# Editing a nanobody against an SPT4 homolog

The target is the transcription elongation factor SPT4 homolog from Saliceae.

Target sequence: MGSAAAQIPTSFGHELRACLRCRLVKTYDQFRESGCENCPFFKMDEDHERVVDCTTPNFTGIISVMDPSRSWAARWLRIGRFVPGCYTLAVSEALPEDLQNLCEDERVPYIPPKRV

Starting nanobody, numbered sequentially rather than by an antibody scheme: QVQLQESGGGSVQPGGSLTLSCAASGYTFSGYYMGWFRQAPGKENEGVAAISTDGSSTTYADSVKGRFTISRDNAKDTVYLRMNSLKPEDTAIYYCASRPDDTRAELVEIYWGQGTQVTVSS

In silico complex, binder last:
């Protein structure tokens, strides 16, 4: 409840991206303006390269969660501790290795997607 | 490799019934919580029902309580969603999901099925 809500995507289309760690969905421009609200250590704001490296356009499914801490579905999906916003159900790419190392250095969890 | 395959979707008139199935393979099904999610046309996904590893605990969305029943058969590696008294608002693609039984983990990998269409219309 103490965190500011993530920006809501202004366009659902060809500019949406999902954070590769927390699955937050915003437009490219929104990530450039304010980064990922759940992952400030990525420092995406005003950094094109970080936005591209930490987010992906390749994701499946969207769920909108306005009160994550009180939604059983959000807790089930492990987004109950994240800011209110739009989230993807799945991403199909992993964080680049150096950013996975950043997560380890920051002591935040990261689980790459399973590959077949 | 992990696979979840939904089946049982179709078209039905309001008031009708359907039972969805989700067959799992490639992992130890009995160690996973199972859930159903759905996405109606033009809407975001929502949780429908979830069931614990042994079936002893279930949770439902308020919109489906009393009409839908989730169950599982760990001998067949299958989870079910029995849907009664179907309404046009239940029209959606229904997805099966599988999550490890680790309630303290901050992040977990969730396995997803490909979805099955349910259409309720006259």
């Amino acid at each position: 409840m103490g965190s500011a809500a993530a920006q809501i995507p202004t366009s659902f289309g060809h500019e949406l991206r999902a954070c590769l760690r927390c699955r937050l969905v915003k437009t490219y421009d929104q990530f450039r303006e304010s980064g990922c609200e759940n992952c400030p250590f990525f420092k995406m704001d005003e950094d094109h390269e970080r936005v591209v490296d930490c987010t992906t356009p390749n994701f499946t499914g969207i769920i909108s969660v306005m009160d994550p801490s009180r939604s059983w579905a959000a807790r089930w999906l492990r987004i109950g501790r994240f800011v209110p916003g739009c989230y993807t159900l799945a991403v199909s790419e992993a964080l680049p290795e150096d950013l996975q190392n950043l997560c380890e250095d920051e002591r935040v969890p990261y689980i790459p997607p399973k590959r077949v | 490799q992990v696979q979840l395959q939904e089946s049982g979707g179709g078209s039905v008139q309001p008031g009708g019934s359907l039972t969805l199935s989700c067959a799992a393979s490639g992992y130890t099904f009995s160690g996973y919580y199972m859930g159903w999610f759905r996405q109606a046309p033009g809407k975001e996904n929502e949780g429908v029902a979830a069931i614990s590893t042994d079936g002893s605990s279930t949770t439902y969305a308020d919109s489906v309580k009393g009409r839908f029943t989730i169950s599982r058969d760990n001998a067949k590696d299958t989870v079910y969603l029995r849907m009664n008294s179907l309404k046009p608002e239940d029209t959606a693609i229904y997805y099966c999901a599988s999550r490890p039984d680790d309630t303290r983990a901050e992040l977990v990998e969730i396995y997803w099925g490909q979805g099955t269409q349910v259409t309720v219309s006259s």

All structures and binding effects described here are computed predictions, not measurements.

## 1. T59→S and Y111→F

The binder's T59, in CDR2, rests against target W72, and its Y111, in CDR3, touches and hydrogen-bonds to target K114. Predicted affinity is essentially unchanged, so the starting design remains the incumbent. S59 still meets W72, while F111 lies against K114 without the hydrogen bond. Neither the threonine methyl nor the tyrosine hydroxyl seems essential.

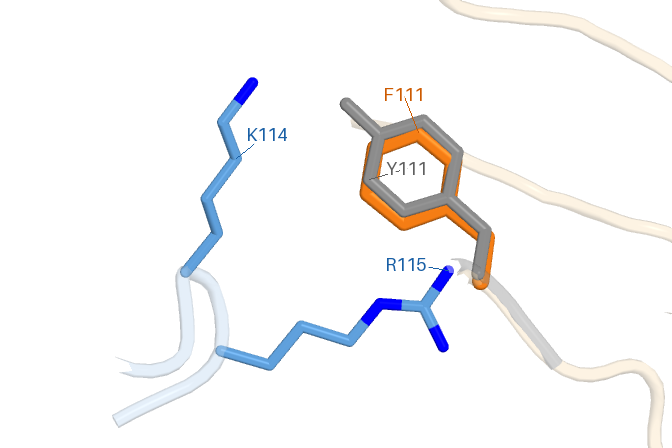
Y111→F near target K114 and R115, with the old side chain gray, the new one orange and the target's residues blue. Throughout, dashed lines are the polar contacts of just the one model drawn; some don't hold up in repeat predictions, and the text doesn't count them.

## 2. A105→W and Y111→M

In CDR3, A105 makes a backbone hydrogen bond to target R78, and Y111 engages target K114. The pair of edits is predicted to be harmless but brings no gain, and the incumbent stays. W105 only grazes R78, and M111 hardly reaches K114. Binder L107 trades target P109 for R21. This part of the loop appears to tolerate some rearrangement.

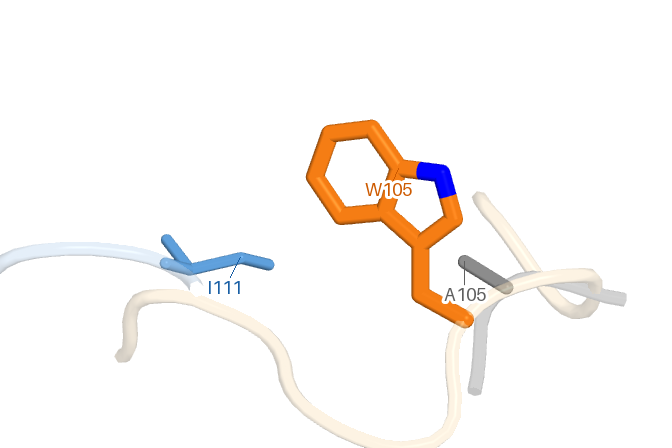
A105→W, shown with target I111.

## 3. T103→E and E109→R

Both edits fall in CDR3. T103 only brushes target R78, while E109 lies along target K114 and hydrogen-bonds to its backbone. This mutant is expected to be a stronger binder and becomes the incumbent, with both edits carried forward.

R109 lies against target I111 and hydrogen-bonds to the backbone of target P112, while binder Y111 loses its packing with K114. Arginine plausibly suits this spot because its long stem can cover a nonpolar neighbor while its tip donates to a carbonyl. E103 has little contact here, but places a negative charge near R78, so either edit may contribute.

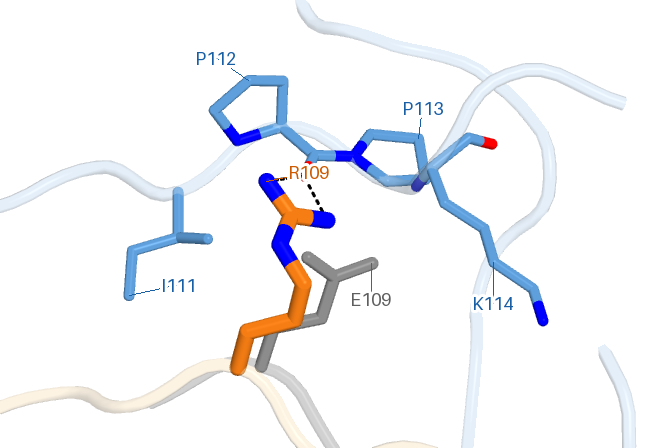
E109→R beside target I111, P112, P113 and K114.

## 4. E106→Q and R109→F

The binder's E106 sits against target P109, and its R109 holds target I111 and P112. Predicted affinity is far lower, and both edits are dropped. The mutant cannot be placed reliably on the target, so its contacts are unknown. Phenylalanine cannot reproduce arginine's hydrogen bond, though removing the charge at 106 could also matter.

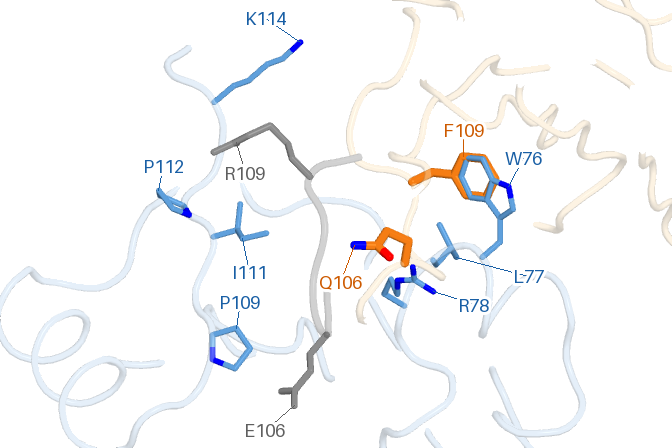
E106→Q and R109→F, laid onto the earlier design's pose, with target R78, P109, I111 and P112.

## 5. Y33→Q and L107→M

Y33, in CDR1, leans on target W76, and L107, in CDR3, touches target F82, P109 and I111. Together the edits are predicted to boost binding, and both pass into the new incumbent.

Q33 stays against W76 and adds a hydrogen bond to it. M107 keeps P109 and I111 but reaches R21 in place of F82. A slimmer polar residue may fit better beside the tryptophan, and a flexible methionine may follow the surface better than branched leucine. The two effects cannot be separated.

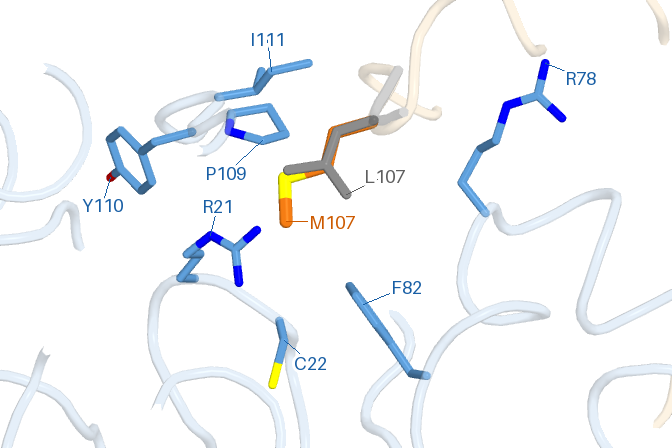
L107→M among target R21, F82, P109, Y110 and I111.

## 6. A50→Y and A105→W

The small A50 of CDR2 touches both W72 and W76 on the target, and A105 has its backbone bond to target R78. This mutant is expected to be a much weaker binder and is set aside. Y50 meets the same tryptophans, W105 keeps the bond, and binder M107 gains target F82, so the contacts do not explain the loss. Since W105 is tolerated in mutant 2, crowding by the ring at 50 is the likelier cause.

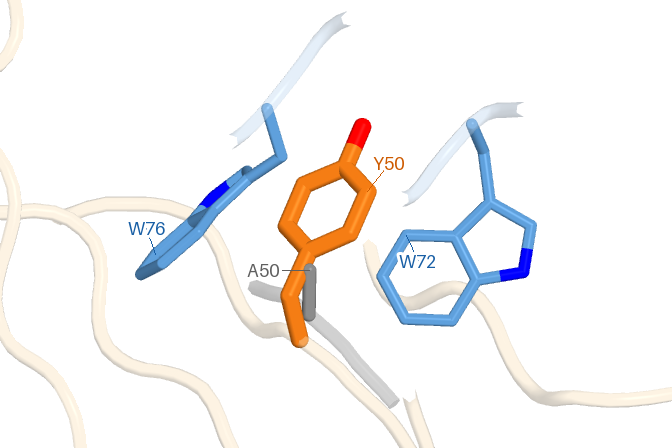
A50→Y beside target W72 and W76.

## 7. T59→H and M107→W

Binder T59 contacts target W72, and M107 spans target R21, P109 and I111. The edits are expected to hurt, and the incumbent holds. H59 still meets W72, but W107 keeps only I111. Elsewhere, binder Y60 gains a backbone bond to W72, R109 shifts from target I111 to P113, and E44 loses packing with target S64. A rigid indole may fit poorly where a flexible chain lay, although the histidine may share the blame.

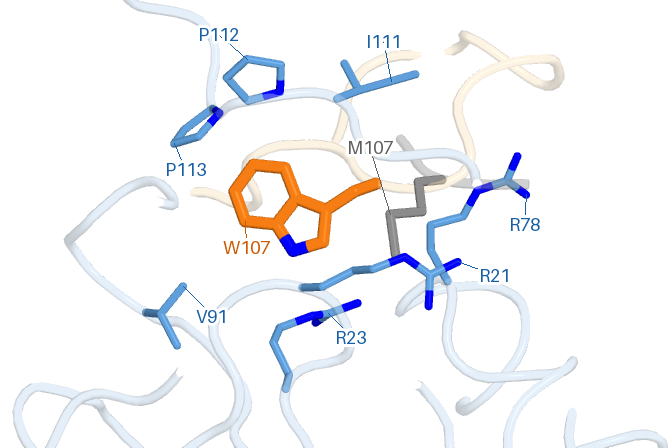
M107→W with target R21, R23, I111 and P112.

## 8. R109→I and I110→L

The binder's R109 touches target I111 and K114 and bonds to the P112 backbone, while its CDR3 neighbor I110 rests on target L77. These edits are predicted to diminish binding sharply and are not kept. I109 retains only I111, and L110 still touches L77. The lost reach and hydrogen bond of arginine offer the clearest explanation, but the altered branching at 110 may count too.

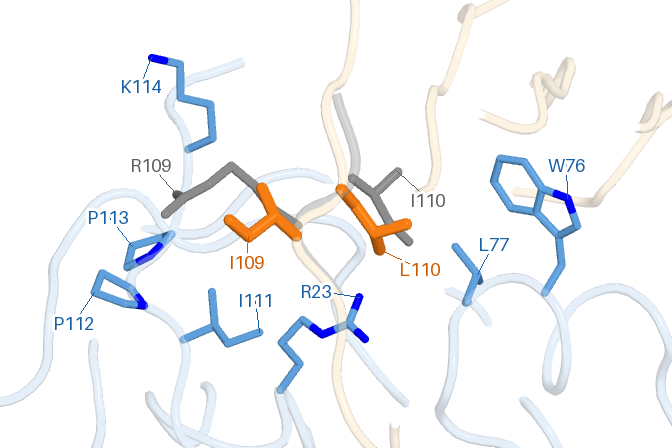
R109→I and I110→L with target L77, I111, P112 and K114.

## 9. S98→T and R99→W

In CDR3, S98 skims target W76, and R99 lies against it, close to the like charge of target R78. Predicted affinity is much lower, leaving the incumbent in place. No dependable model of the complex emerges. Tryptophan removes the charge repulsion but may be too bulky beside W76, and the threonine's part is unknown.

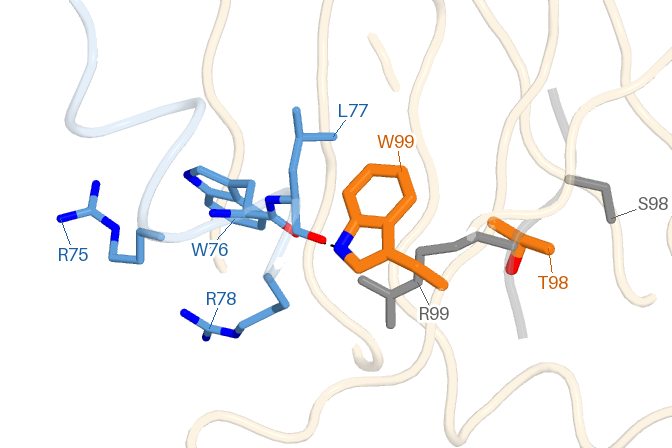
R99→W and S98→T near target R75, W76, L77 and R78.

## 10. A97→F and R109→K

A97, at the base of CDR3, touches target W76, and R109 engages target I111, P112 and K114. The combination is predicted to be very harmful and is discarded. Again the binder's position is too uncertain to read contacts. Phenylalanine may overfill the space by W76, while lysine keeps arginine's charge but lacks its broad hydrogen-bonding tip.

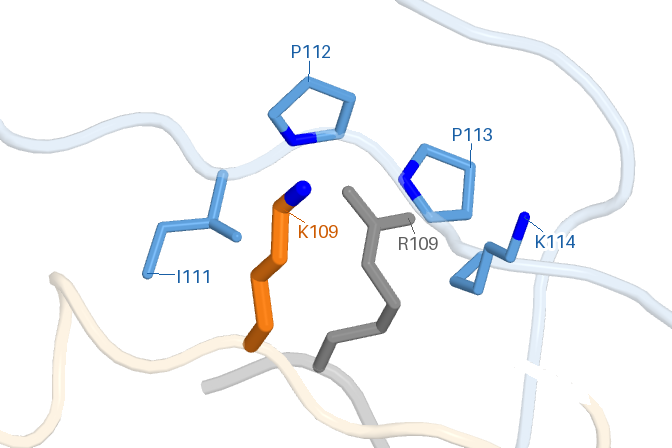
R109→K with target I111, P112, P113 and K114.

## 11. S98→G and A105→G

Binder S98 makes only slight contact with target W76, and A105 bonds through its backbone to target R78. The mutant is expected to be a weaker binder, so neither edit survives. Both glycines preserve those contacts, which leaves the loss unexplained at the interface. A more flexible CDR3 may cost more to order on binding.

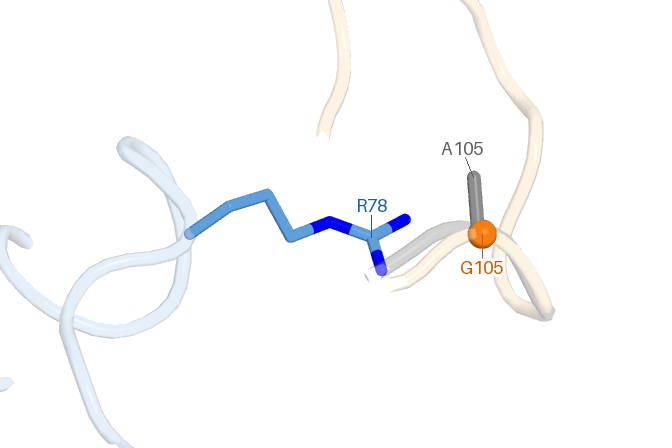
A105→G next to target R78.

## 12. D102→E and Y111→K

D102, in CDR3, makes a backbone hydrogen bond to target R78, and Y111 by now scarcely touches target K114. The edits are predicted to be neutral, and the incumbent stands. E102 keeps the bond, as suits an interaction that does not depend on side-chain length. K111 lies against K114 despite their like charges, perhaps because flexible lysines can hold their tips apart.

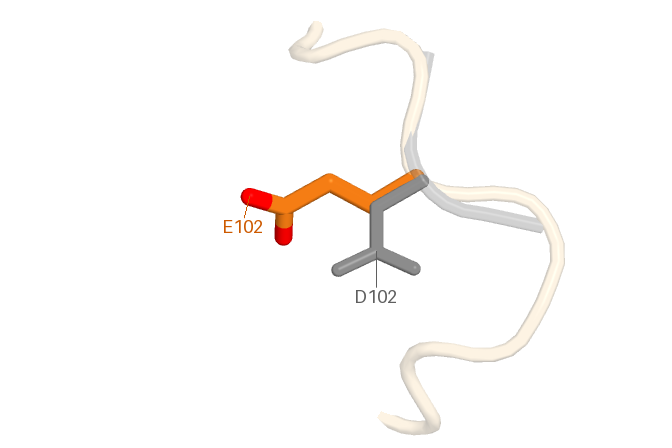
D102→E, with no target residue close enough to be drawn.

## 13. Y32→H and A105→P

Y32, in CDR1, has no consistent contact with the target, whereas A105 has its bond to target R78. Predicted affinity is lower, and the edits are left behind. H32 also stays clear of the target. P105 loses the bond and touches target R81, while binder R104 takes up a backbone bond to R78. Proline lacks an amide hydrogen and restricts the backbone, so it may reshape the loop, though an indirect effect of H32 is possible.

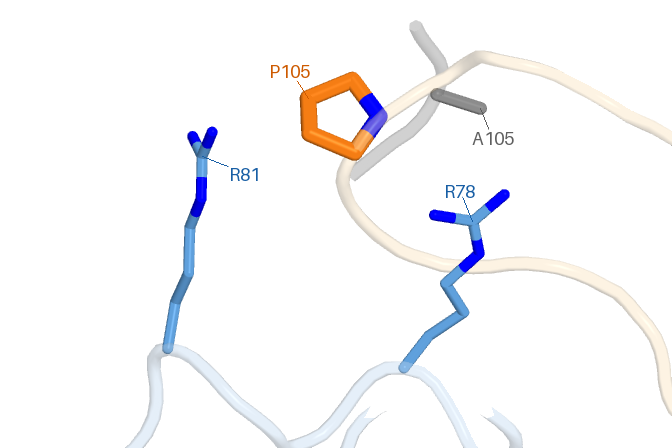
A105→P with target R78 and R81.

## 14. Q33→D and M107→Q

Binder Q33 touches and hydrogen-bonds to target W76, and M107 covers target R21, P109 and I111. The mutant is expected to bind about as well as the incumbent and does not replace it. D33 nearly loses W76. Q107 keeps P109 and I111 and hydrogen-bonds to the backbones of R21 and I111. Either the changes offset each other, or the bond at 33 matters little and 107 accepts a flexible chain of either polarity.

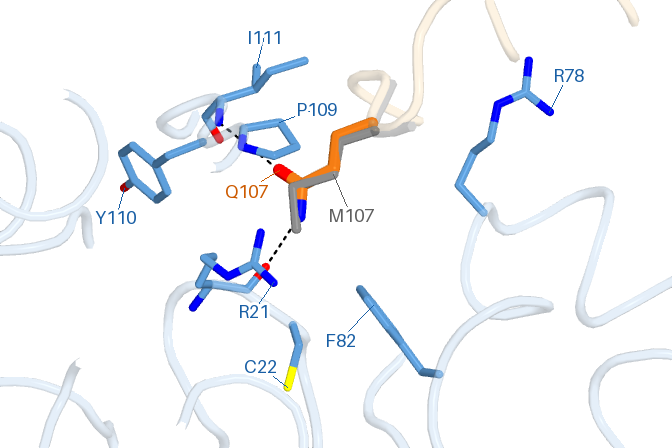
M107→Q among target R21, F82, P109, Y110 and I111.

## 15. A50→Q and S98→Y

A50 contacts target W72 and W76, while S98 sits at the fringe of W76. These edits are predicted to be harmless, with no benefit to carry forward. Q50 touches both tryptophans, and Y98, for all its size, still only grazes W76. Position 50 apparently has room for a flexible chain, even though the mutant with tyrosine there fares badly.

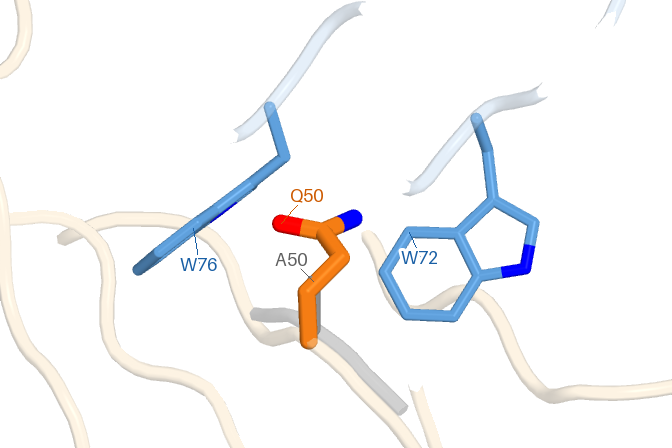
A50→Q beside target W72 and W76.

## 16. D102→S and I110→W

The binder's D102 bonds through its backbone to target R78, and I110 rests on target L77. The pair is expected to hurt greatly and is rejected. S102 keeps its bond, and W110 spreads over target W76, L77 and R78. However, binder A105 loses its bond to R78, and framework E44 loses its contact with target I62 and its bond to S64. The large ring may wedge the partners apart, although the lost charge at 102 could contribute.

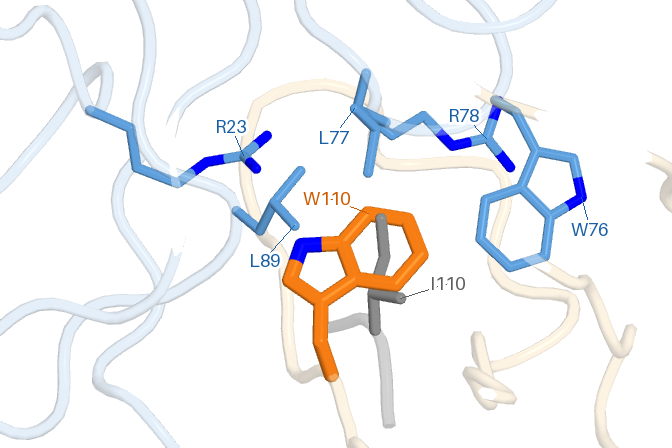
I110→W among target R23, W76, L77, R78 and L89.

## 17. E103→L and I110→E

In the incumbent, E103 forms a salt bridge with target R78, and I110 touches target L77. Predicted affinity is far lower, so both original residues stay. L103 has no lasting target contact, and E110 leaves L77 for a salt bridge with target R23. Binder Q33 loses its bond to W76, and D102 and A105 lose theirs to R78. One new ion pair seemingly cannot repay the lost nonpolar contact and the loosened hold on R78.

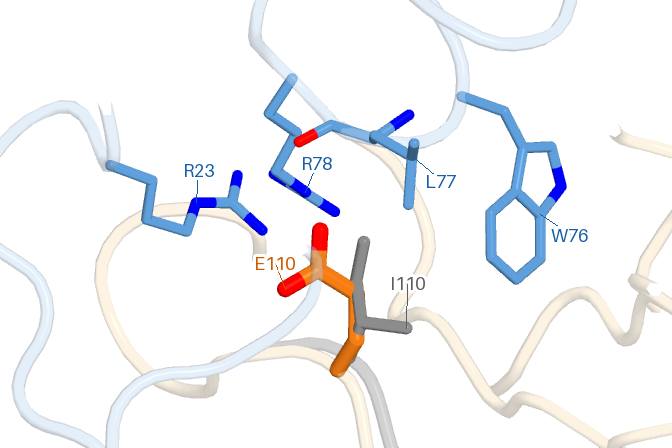
I110→E with target R23, W76, L77 and R78.

## 18. Q33→Y and A97→V

Binder Q33 and A97 both touch target W76, and Q33 also hydrogen-bonds to it. The edits are predicted to diminish binding severely, and the incumbent remains. Y33 and V97 both meet W76, without the bond. Framework E44 and N45 lose packing with target I62 and L89 respectively, while F37 gains target A73 and E106 pairs with target R81. Extra bulk by W76 may shift the whole binder. Since Y33 is present in earlier incumbents, V97 is the stronger suspect, though it is not isolated.

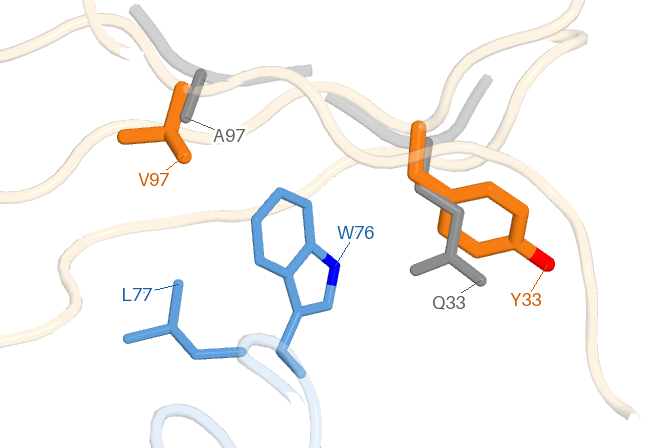
Q33→Y and A97→V with target W76 and L77.

## 19. R99→Q and Y111→E

Binder R99 lies against target W76 with its positive charge near target R78, and Y111 has little contact with target K114. The mutant is expected to be a stronger binder and becomes the incumbent, keeping both edits.

Q99 stays against W76 and hydrogen-bonds to its backbone and to R78, while E111 forms a salt bridge with K114. Binder I110 gains contact with W76 as Q33 and A50 lose it. Both edits suit a positively charged surface, one by replacing repulsion with hydrogen bonds and the other by supplying an opposite charge, so the gain may be shared.

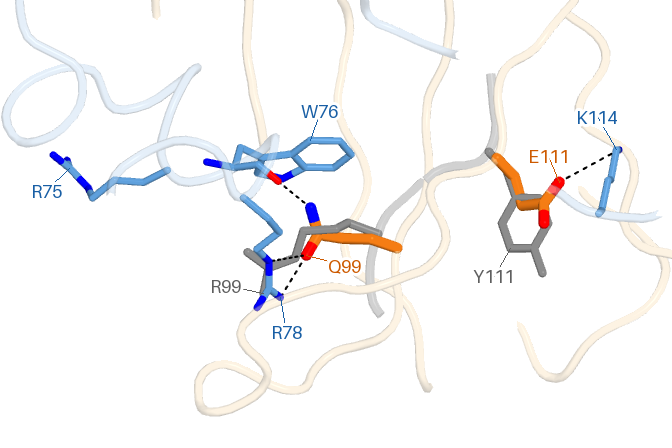
R99→Q and Y111→E with target R75, W76, R78 and K114.

## What this target wants from a binder

Mutant 19 is the best design overall, with a confidently modelled interface and a predicted affinity far above that of the start. It carries Y33→Q, R99→Q, T103→E, L107→M, E109→R and Y111→E.

Final sequence: QVQLQESGGGSVQPGGSLTLSCAASGYTFSGYQMGWFRQAPGKENEGVAAISTDGSSTTYADSVKGRFTISRDNAKDTVYLRMNSLKPEDTAIYYCASQPDDERAEMVRIEWGQGTQVTVSS

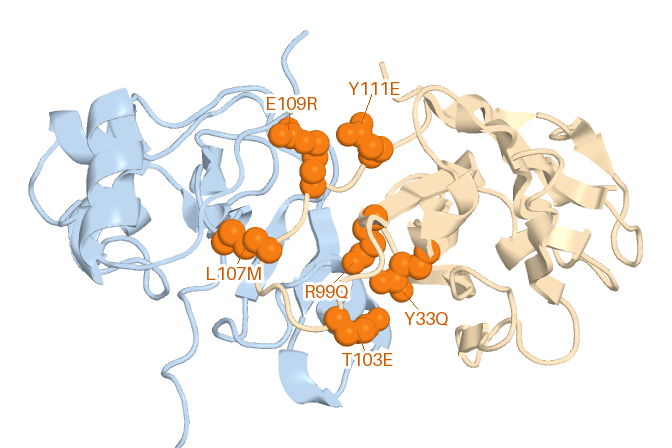
The whole final complex, with the target pale blue, the binder pale orange and the side chains that differ from the start as orange spheres.

The predictions favor a close, uncrowded fit around the target's helical W72, W76 and L77. The binder's F37, A97, I110 and W112 supply nonpolar contact with W76 and L77, while A50 and T59 meet W72. Framework E44 and N45, never edited, hydrogen-bond to the target strand at S64 and I62. Alanine is preferred at 97 and isoleucine at 110, since every mutant that alters either is predicted to bind far more weakly. Position 33 accepts smaller polar residues, though its contact with W76 appears dispensable.

Around target R78 and K114, the favored side chains are neutral and polar at binder position 99 and acidic at 103 and 111, with the backbone bonds from 102 and 105 preserved. Position 107 suits a flexible chain such as methionine or glutamine. Position 109 suits arginine, which reaches target I111, K114 and the P112 backbone.

The predictions argue against aromatic rings at 50, 97, 99, 107, 109 and 110, a charge at 110, and glycine or proline at 105. Because every mutant carries two edits, these preferences for single positions remain inferences.